Student: The target is UPF0102 protein HRM2_30940, from Desulfobacteraceae.

Target sequence: MENQKQRLGRLAEDAAQAFLENQGFTIVERNYRTRVAEIDIVAKEAETLVFVEVKARGAFSRGGPREAVSLAKQQKIILGARFFLMERGLVDVRVRFDVVAVYEENNAFRIELIRNAFQTD

Starting minibinder: SSYLAKILRIFKKAVKALLEKIKKDPSAENKKIAKKLQEAIRKGQFKLFKEAGDEKDDDDDDDDEEELEEERKIANEFFSLVEQLQKLLA

Predicted complex (target, then binder):
Amino acid sequence: MENQKQRLGRLAEDAAQAFLENQGFTIVERNYRTRVAEIDIVAKEAETLVFVEVKARGAFSRGGPREAVSLAKQQKIILGARFFLMERGLVDVRVRFDVVAVYEENNAFRIELIRNAFQTD
Amino acid sequence: SSYLAKILRIFKKAVKALLEKIKKDPSAENKKIAKKLQEAIRKGQFKLFKEAGDEKDDDDDDDDEEELEEERKIANEFFSLVEQLQKLLA
Repeated sequence: MENQKQRLGRLAEDAAQAFLENQGFTIVERNYRTRVAEIDIVAKEAETLVFVEVKARGAFSRGGPREAVSLAKQQKIILGARFFLMERGLVDVRVRFDVVAVYEENNAFRIELIRNAFQTD
Repeated sequence: SSYLAKILRIFKKAVKALLEKIKKDPSAENKKIAKKLQEAIRKGQFKLFKEAGDEKDDDDDDDDEEELEEERKIANEFFSLVEQLQKLLA
């Protein structure tokens, strides 16, 4: 049985994909997984390969960007991107790490795209 | 004890050795060998990572976090060496 949190997460990912497509992104893959990392959405915007973290948040959440995606989660996403690039034999491609924040408010979704939410060191 | 960590240490050692060899002798022959190793690692790494982490690759299990963090550390070190090798071959 799917609980409320799991359903919100699945719906948020679906909404994020539709939003990104409406913004001109091409979706490459959903739920890319390895043993040590997972990426919610891999997409392209023009020539840039974009690794997207989807965050479903209640309207009351006013935490800063640090609380939205922790440093530990950022490192996991970056590692996932490294696996993805190697698997596909992609070298010298422009990459970017974005966050799509999905707020559930009054039976509607408000979506915020945060481009370049974090970078590799 | 982690199976993924053991595999990554083996690959890391091989990449490091080849990186050092190319730094000493950047011949076309050594660069060709390095490109073959990159492809072999890509194929081998992907298959081994899928086999090793099929049902245990669950990010919401905090009880395994210390073991996964060690695996992540070794993976990051491996990728750093691979990226250095890519720069030398470009």

Tutor: All structures and binding changes here are computed predictions, not laboratory measurements.

Student: How is predicted binding affected by Asn76Phe, in the binder's third helix?

Tutor: Negatively. Asn76 hydrogen-bonds to the target's Arg82, and the mutant has no reliable pose. Phenylalanine cannot make that bond, which may matter in this parent.

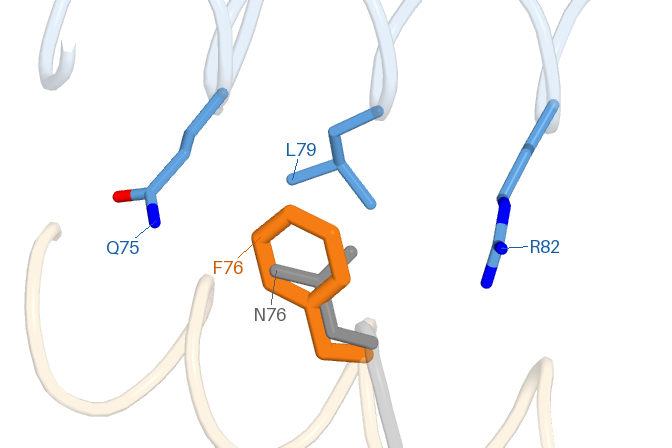
Asn76Phe near the target's Gln75, Leu79 and Arg82, with the old side chain gray, the new one orange and target residues blue. These views use one predicted model apiece and draw its polar contacts as dashes; the text goes by what most predictions agree on, which may be fewer bonds.

Student: Would Phe49Ile, in the second helix, be expected to outcompete the parent?

Tutor: Plausibly not; they look evenly matched. Both side chains rest against the target's Phe83, so another hydrophobic group seems adequate here. Phe49 stays.

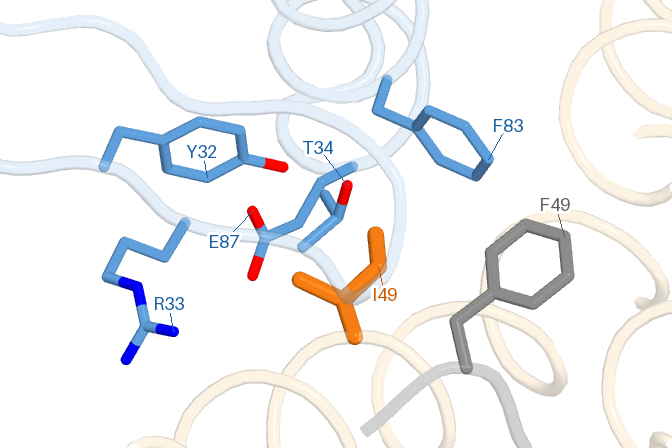
Phe49Ile with the target's Tyr32, Arg33, Thr34, Phe83 and Glu87.

Student: Gain, loss or no change from Gln45Ile/Glu83Asp, in the second and third helices?

Tutor: A predicted gain, and this becomes the parent. Position 45 goes from grazing the target's Met86 to grazing its Phe83, while the shorter Asp83 keeps the salt bridge to target Arg82. Binder Lys50 gains contact with target Arg33, and Asn76 loses its hydrogen bond. Neither substitution can be credited alone.

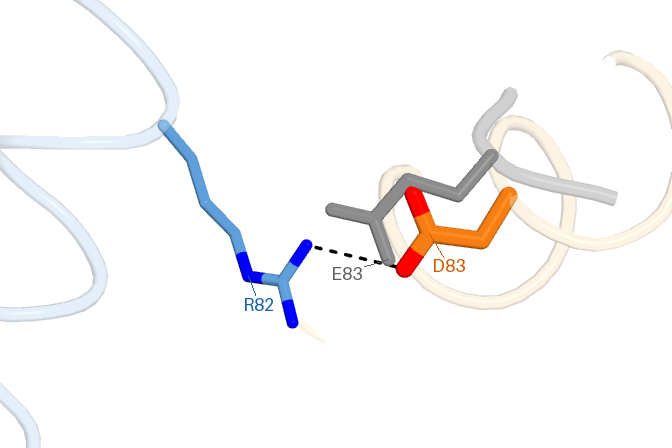
Glu83Asp beside the target's Arg82.

Student: What does Ala52Gln, in the second helix, do to predicted binding?

Tutor: Very little. Alanine sits against the target's Arg35, whereas the longer, polar glutamine only brushes it. The parent stays.

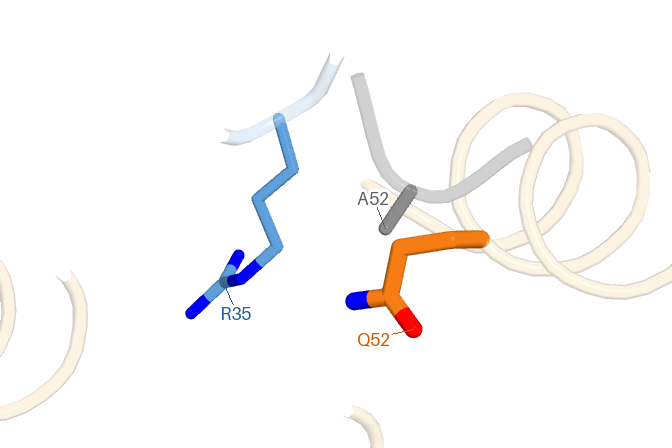
Ala52Gln beside the target's Arg35.

Student: Would Arg42Lys, in the same helix, beat the parent?

Tutor: Yes, the prediction suggests so, and Lys42 is carried forward. Both residues are positive and lie against the target's Met86, so the contacts don't explain the gain.

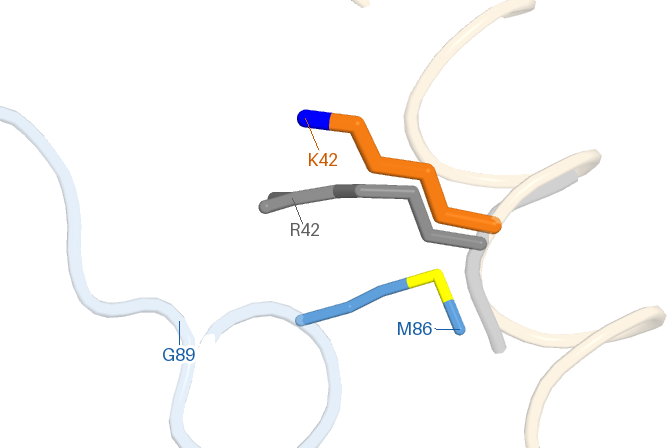
Arg42Lys near the target's Met86 and Gly89.

Student: Gain, loss or no change from Lys42Tyr/Phe79Gln?

Tutor: A large predicted loss, with no dependable pose. In the parent, Lys42 touches the target's Met86, and Phe79, in the third helix, nestles among target Leu79, Arg82, Phe83 and Met86. Polar glutamine probably suits that greasy patch poorly, but the tyrosine could share the blame.

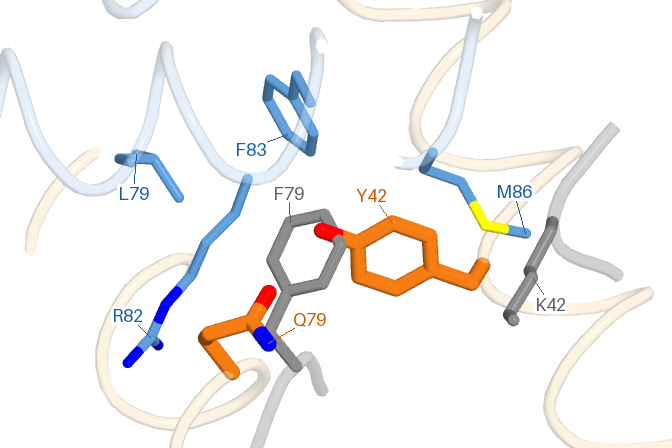
Lys42Tyr/Phe79Gln with the target's Leu79, Arg82, Phe83 and Met86.

Student: How does Asp83Gln affect predicted binding?

Tutor: Very negatively, and the pose becomes uncertain. Neutral glutamine cannot replace aspartate's salt bridge with the target's Arg82, suggesting that the charge matters.

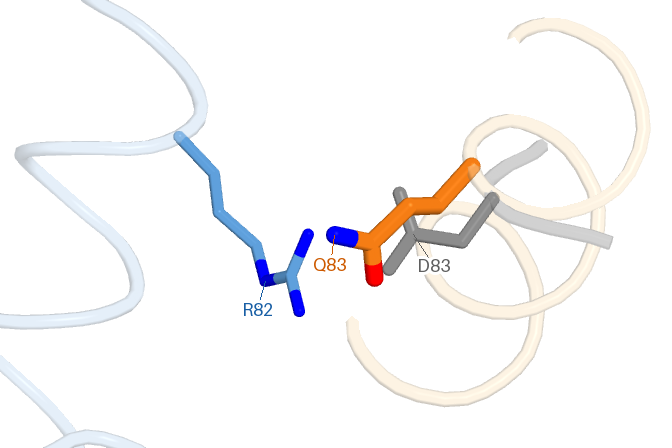
Asp83Gln, laid onto the parent's pose, beside the target's Arg82.

Student: Would Asp83Tyr outcompete the parent?

Tutor: No, it is predicted to lose badly. Tyrosine trades the salt bridge for contact with the target's Val91 and a hydrogen bond to its Asp92 backbone. Binder Lys42 and Ile45 also lose contacts. New packing apparently cannot make up for the missing acid.

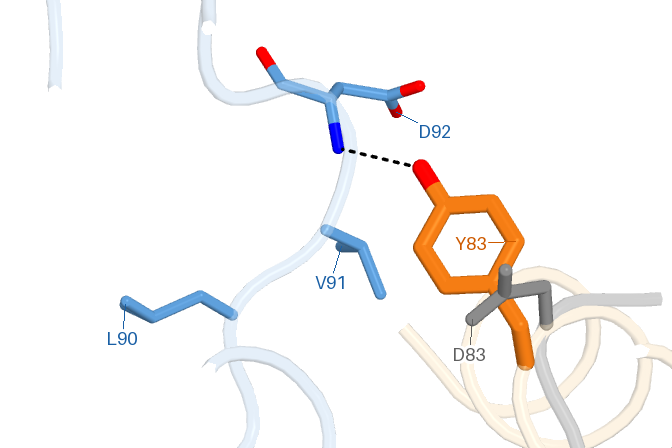
Asp83Tyr, with the parent laid onto the new pose, near the target's Leu90, Val91 and Asp92.

Student: Gain, loss or no change from Glu65Asp, in the third helix?

Tutor: No predicted change, so Glu65 stays. It only skims the target's Lys76, and the shorter aspartate makes no lasting contact. Binder Asp63 pairs with that lysine instead, perhaps compensating.

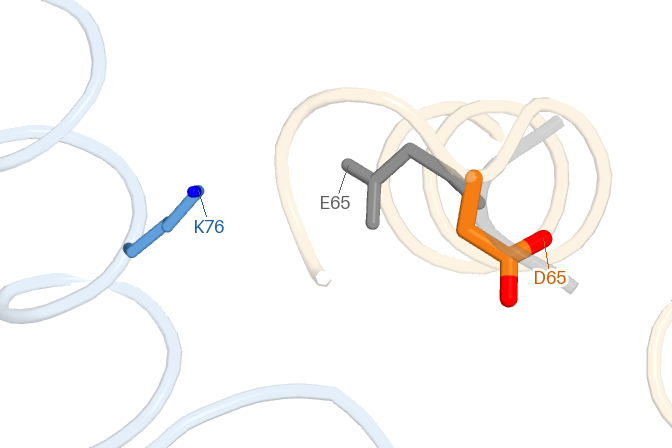
Glu65Asp near the target's Lys76.

Student: How is predicted binding affected by Ala52Arg?

Tutor: It isn't, really. Arginine lies against the target's Arg35 as alanine does, while binder Lys50 loses contact with target Arg33. Position 52 seems tolerant, and alanine remains.

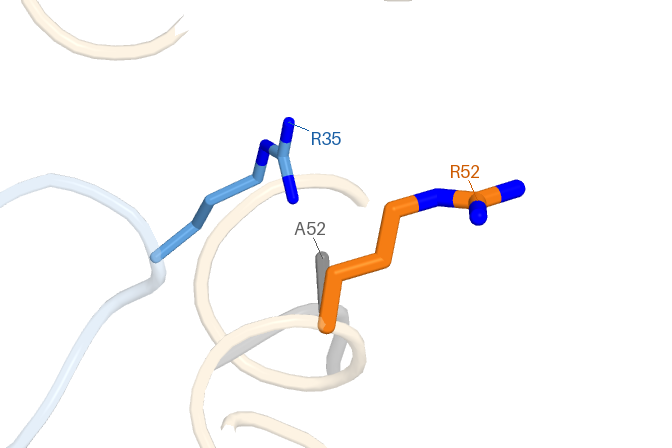
Ala52Arg beside the target's Arg35.

Student: Would Leu4Phe, in the first helix, win against the parent?

Tutor: Yes, it is predicted to, and it becomes the parent. Both residues contact the target's Arg35, but a flat aromatic ring may suit arginine's positive, planar end better. Binder Glu65 also gains a salt bridge with target Lys76.

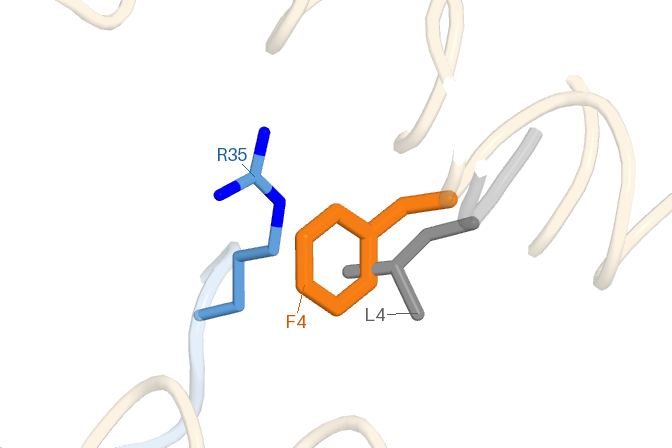
Leu4Phe beside the target's Arg35.

Student: Gain, loss or no change from Arg72Met, in the third helix?

Tutor: A predicted loss. Arg72 touches the target's Val36, Lys76 and Leu79 and hydrogen-bonds to the Val36 backbone. Methionine keeps the packing, adds target Gln75 and removes the like charge near Lys76, but cannot make that bond. Binder Lys50 also loses its hydrogen bond to target Arg33. The polar contacts seem worth more than the relief from repulsion.

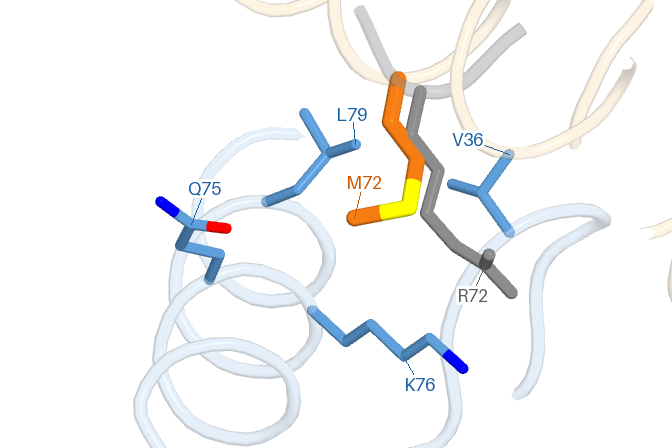
Arg72Met among the target's Val36, Gln75, Lys76 and Leu79.

Student: What happens to predicted binding with Lys50Glu, in the second helix?

Tutor: It drops sharply. Lys50 lies along the target's Tyr32 and Arg33 and hydrogen-bonds to the Arg33 backbone. Glutamate finds no stable partner, and binder Phe49 loses its backbone hydrogen bond with target Arg35. The acid may be unwelcome near the target's Glu87.

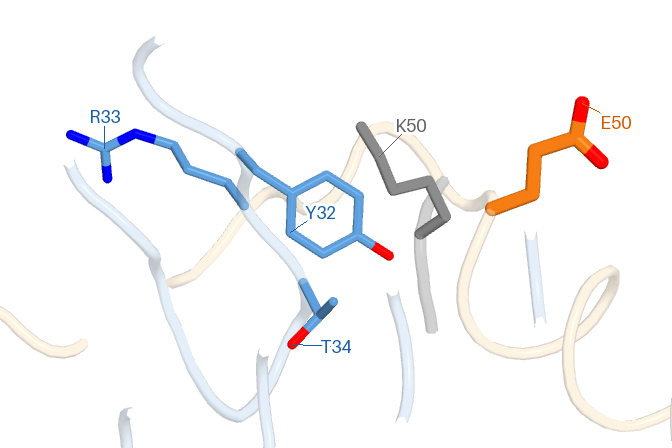
Lys50Glu near the target's Tyr32, Arg33 and Thr34.

Student: Would Lys50Asn outcompete the parent?

Tutor: No, it is expected to fall far behind. Asparagine hydrogen-bonds to the target's Glu87 but gives up Tyr32 and Arg33, and the binder's Phe49 backbone bond and Glu65 salt bridge disappear. Since a neutral residue also loses, lysine's reach or positive charge probably matters.

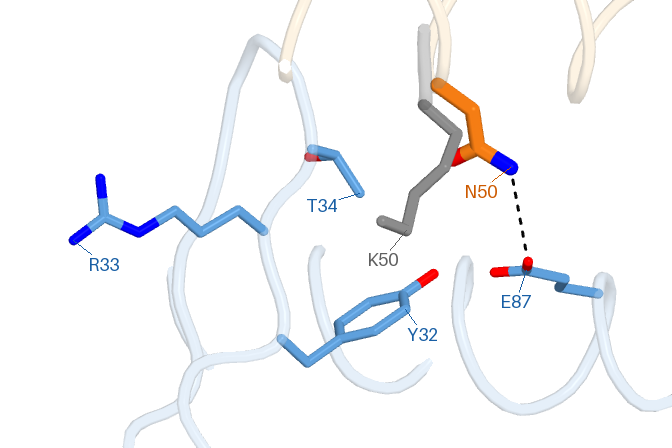
Lys50Asn with the target's Tyr32, Arg33, Thr34 and Glu87.

Student: Gain, loss or no change from Glu69Tyr, in the third helix?

Tutor: A predicted loss. Glutamate only grazes the target's Lys76, and tyrosine makes no persistent contact. Lost electrostatic attraction might contribute, but the contacts say little.

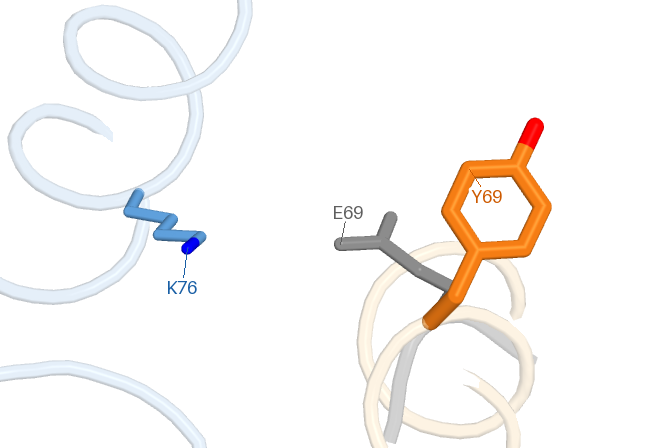
Glu69Tyr near the target's Lys76.

Student: How is predicted binding affected by Lys50Asn/Asn76Phe?

Tutor: Negatively, though less than by Lys50Asn alone. Asn50 merely brushes the target's Glu87, and binder Phe49 again loses its backbone bond. Asn76 now only skims target Leu79, whereas Phe76 settles against target Gln75, Ile78 and Leu79, which may soften the loss. The parent stays.

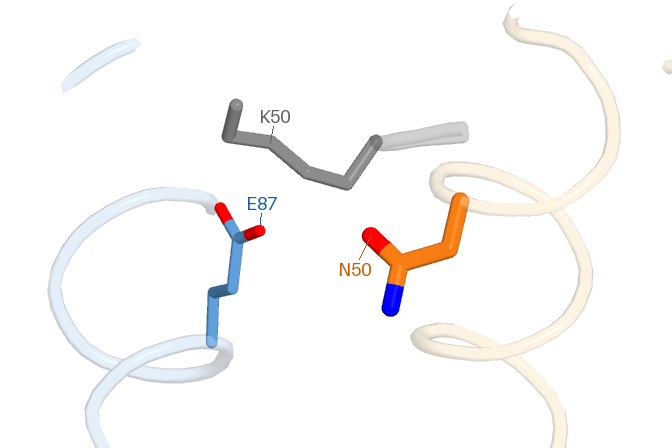
Lys50Asn, with the parent laid onto the new pose, near the target's Glu87.

Student: Would Lys42Val/Ala75Glu, in the second and third helices, beat the parent?

Tutor: No, it is predicted to lose heavily. Position 42 still touches the target's Met86, and position 75 its Leu79, but the pose shifts: binder Phe4 leaves target Arg35, and Phe49 leaves target Val36 and Phe83. A larger, charged residue against Leu79 could be responsible, though neither substitution is isolated.

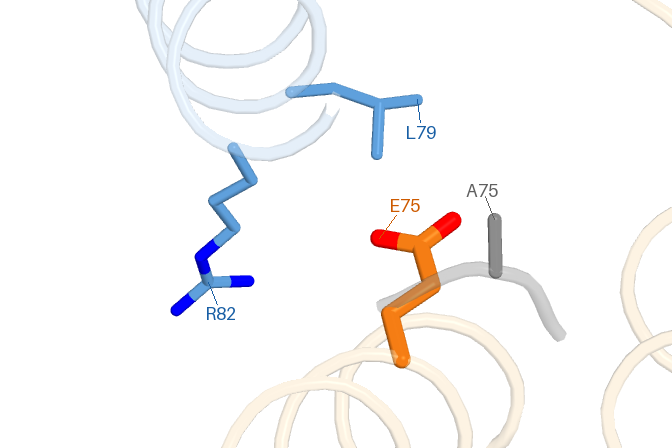
Ala75Glu near the target's Leu79 and Arg82.

Student: Gain, loss or no change from Phe49Leu/Lys50Tyr?

Tutor: A predicted loss. Leu49 keeps the target's Phe83 but loses its Arg35 and Val36, including the backbone hydrogen bond. Tyr50 holds none of lysine's contacts. That fits the other position 50 mutants, although leucine may contribute too.

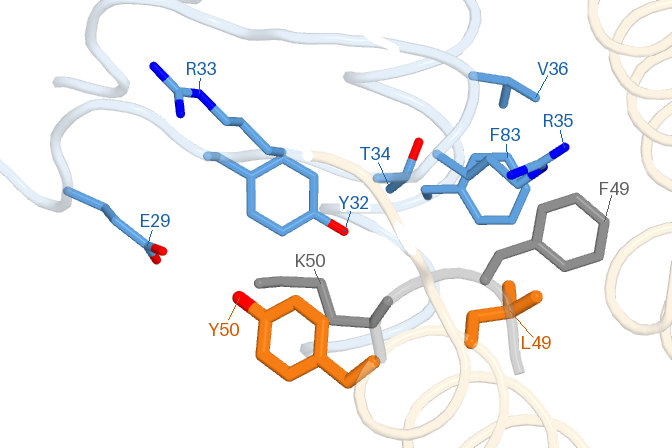
Phe49Leu/Lys50Tyr with the target's Glu29, Tyr32 through Val36, and Phe83.

Student: How does Phe46Val/Asn76Phe, in the second and third helices, affect predicted binding?

Tutor: Positively, and both are kept. Phe46 touches the target's Glu87, while the smaller valine touches both Glu87 and Met86. Phe76 again covers target Gln75, Ile78 and Leu79, and here displaces no hydrogen bond to Arg82. Binder Lys50 exchanges target Arg33 for a salt bridge with Glu87, and Phe78 gains target Met86. The credit cannot be divided between the substitutions.

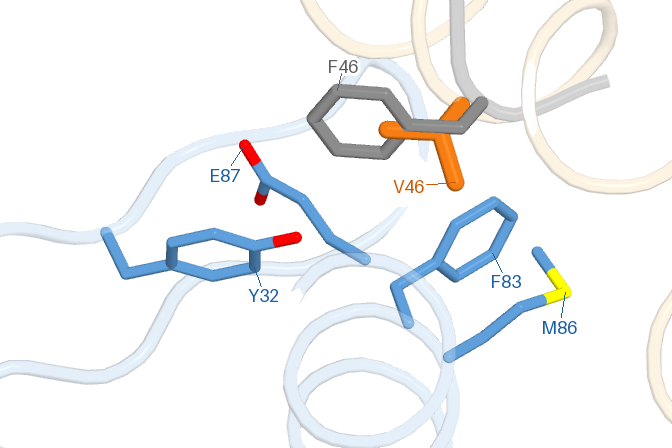
Phe46Val with the target's Tyr32, Phe83, Met86 and Glu87.

Student: Which design is best overall?

Tutor: That mutant, which carries Leu4Phe/Arg42Lys/Gln45Ile/Phe46Val/Asn76Phe/Glu83Asp. It is predicted to bind far better than the starting design, with a confidently modelled interface.

Final sequence: SSYFAKILRIFKKAVKALLEKIKKDPSAENKKIAKKLQEAIKKGIVKLFKEAGDEKDDDDDDDDEEELEEERKIAFEFFSLVDQLQKLLA

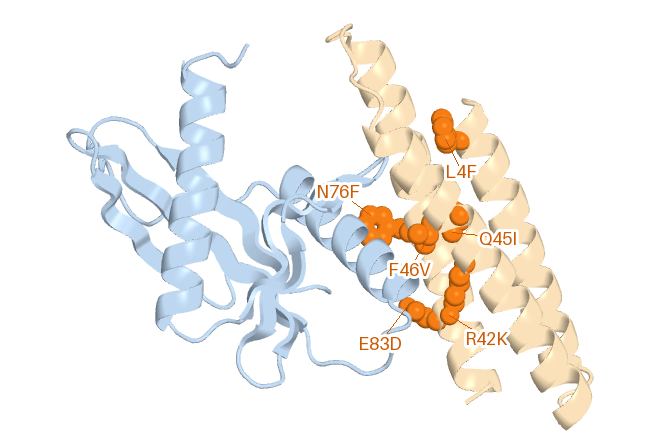
The final complex, with the target pale blue, the binder pale orange and side chains that differ from the start as orange spheres.

Student: What does this target want from a binder?

Tutor: The predictions favor hydrophobic cover for the target's helical face at Ile78, Leu79, Phe83 and Met86. Binder Phe79 is central, joined by Ile45, Val46, Phe49, Phe76, Phe78 and a small Ala75, with Lys42 also against Met86. Phe76 depends on context, since it hurts the starting design. At the target's Arg35 loop, they favor an aromatic residue at binder position 4, alongside Leu68, the Glu71 salt bridge and the Phe49 backbone bond.

Around that packing, they favor an acid at binder position 83 for target Arg82, lysine at 50 for target Tyr32 and Glu87, arginine at 72 for the target's Val36 backbone, and acids near target Lys76. Position 52 is forgiving. They disfavor neutralizing position 83, replacing Lys50, Arg72 or Glu69 and, less certainly, putting polar or charged side chains at binder positions 75 and 79.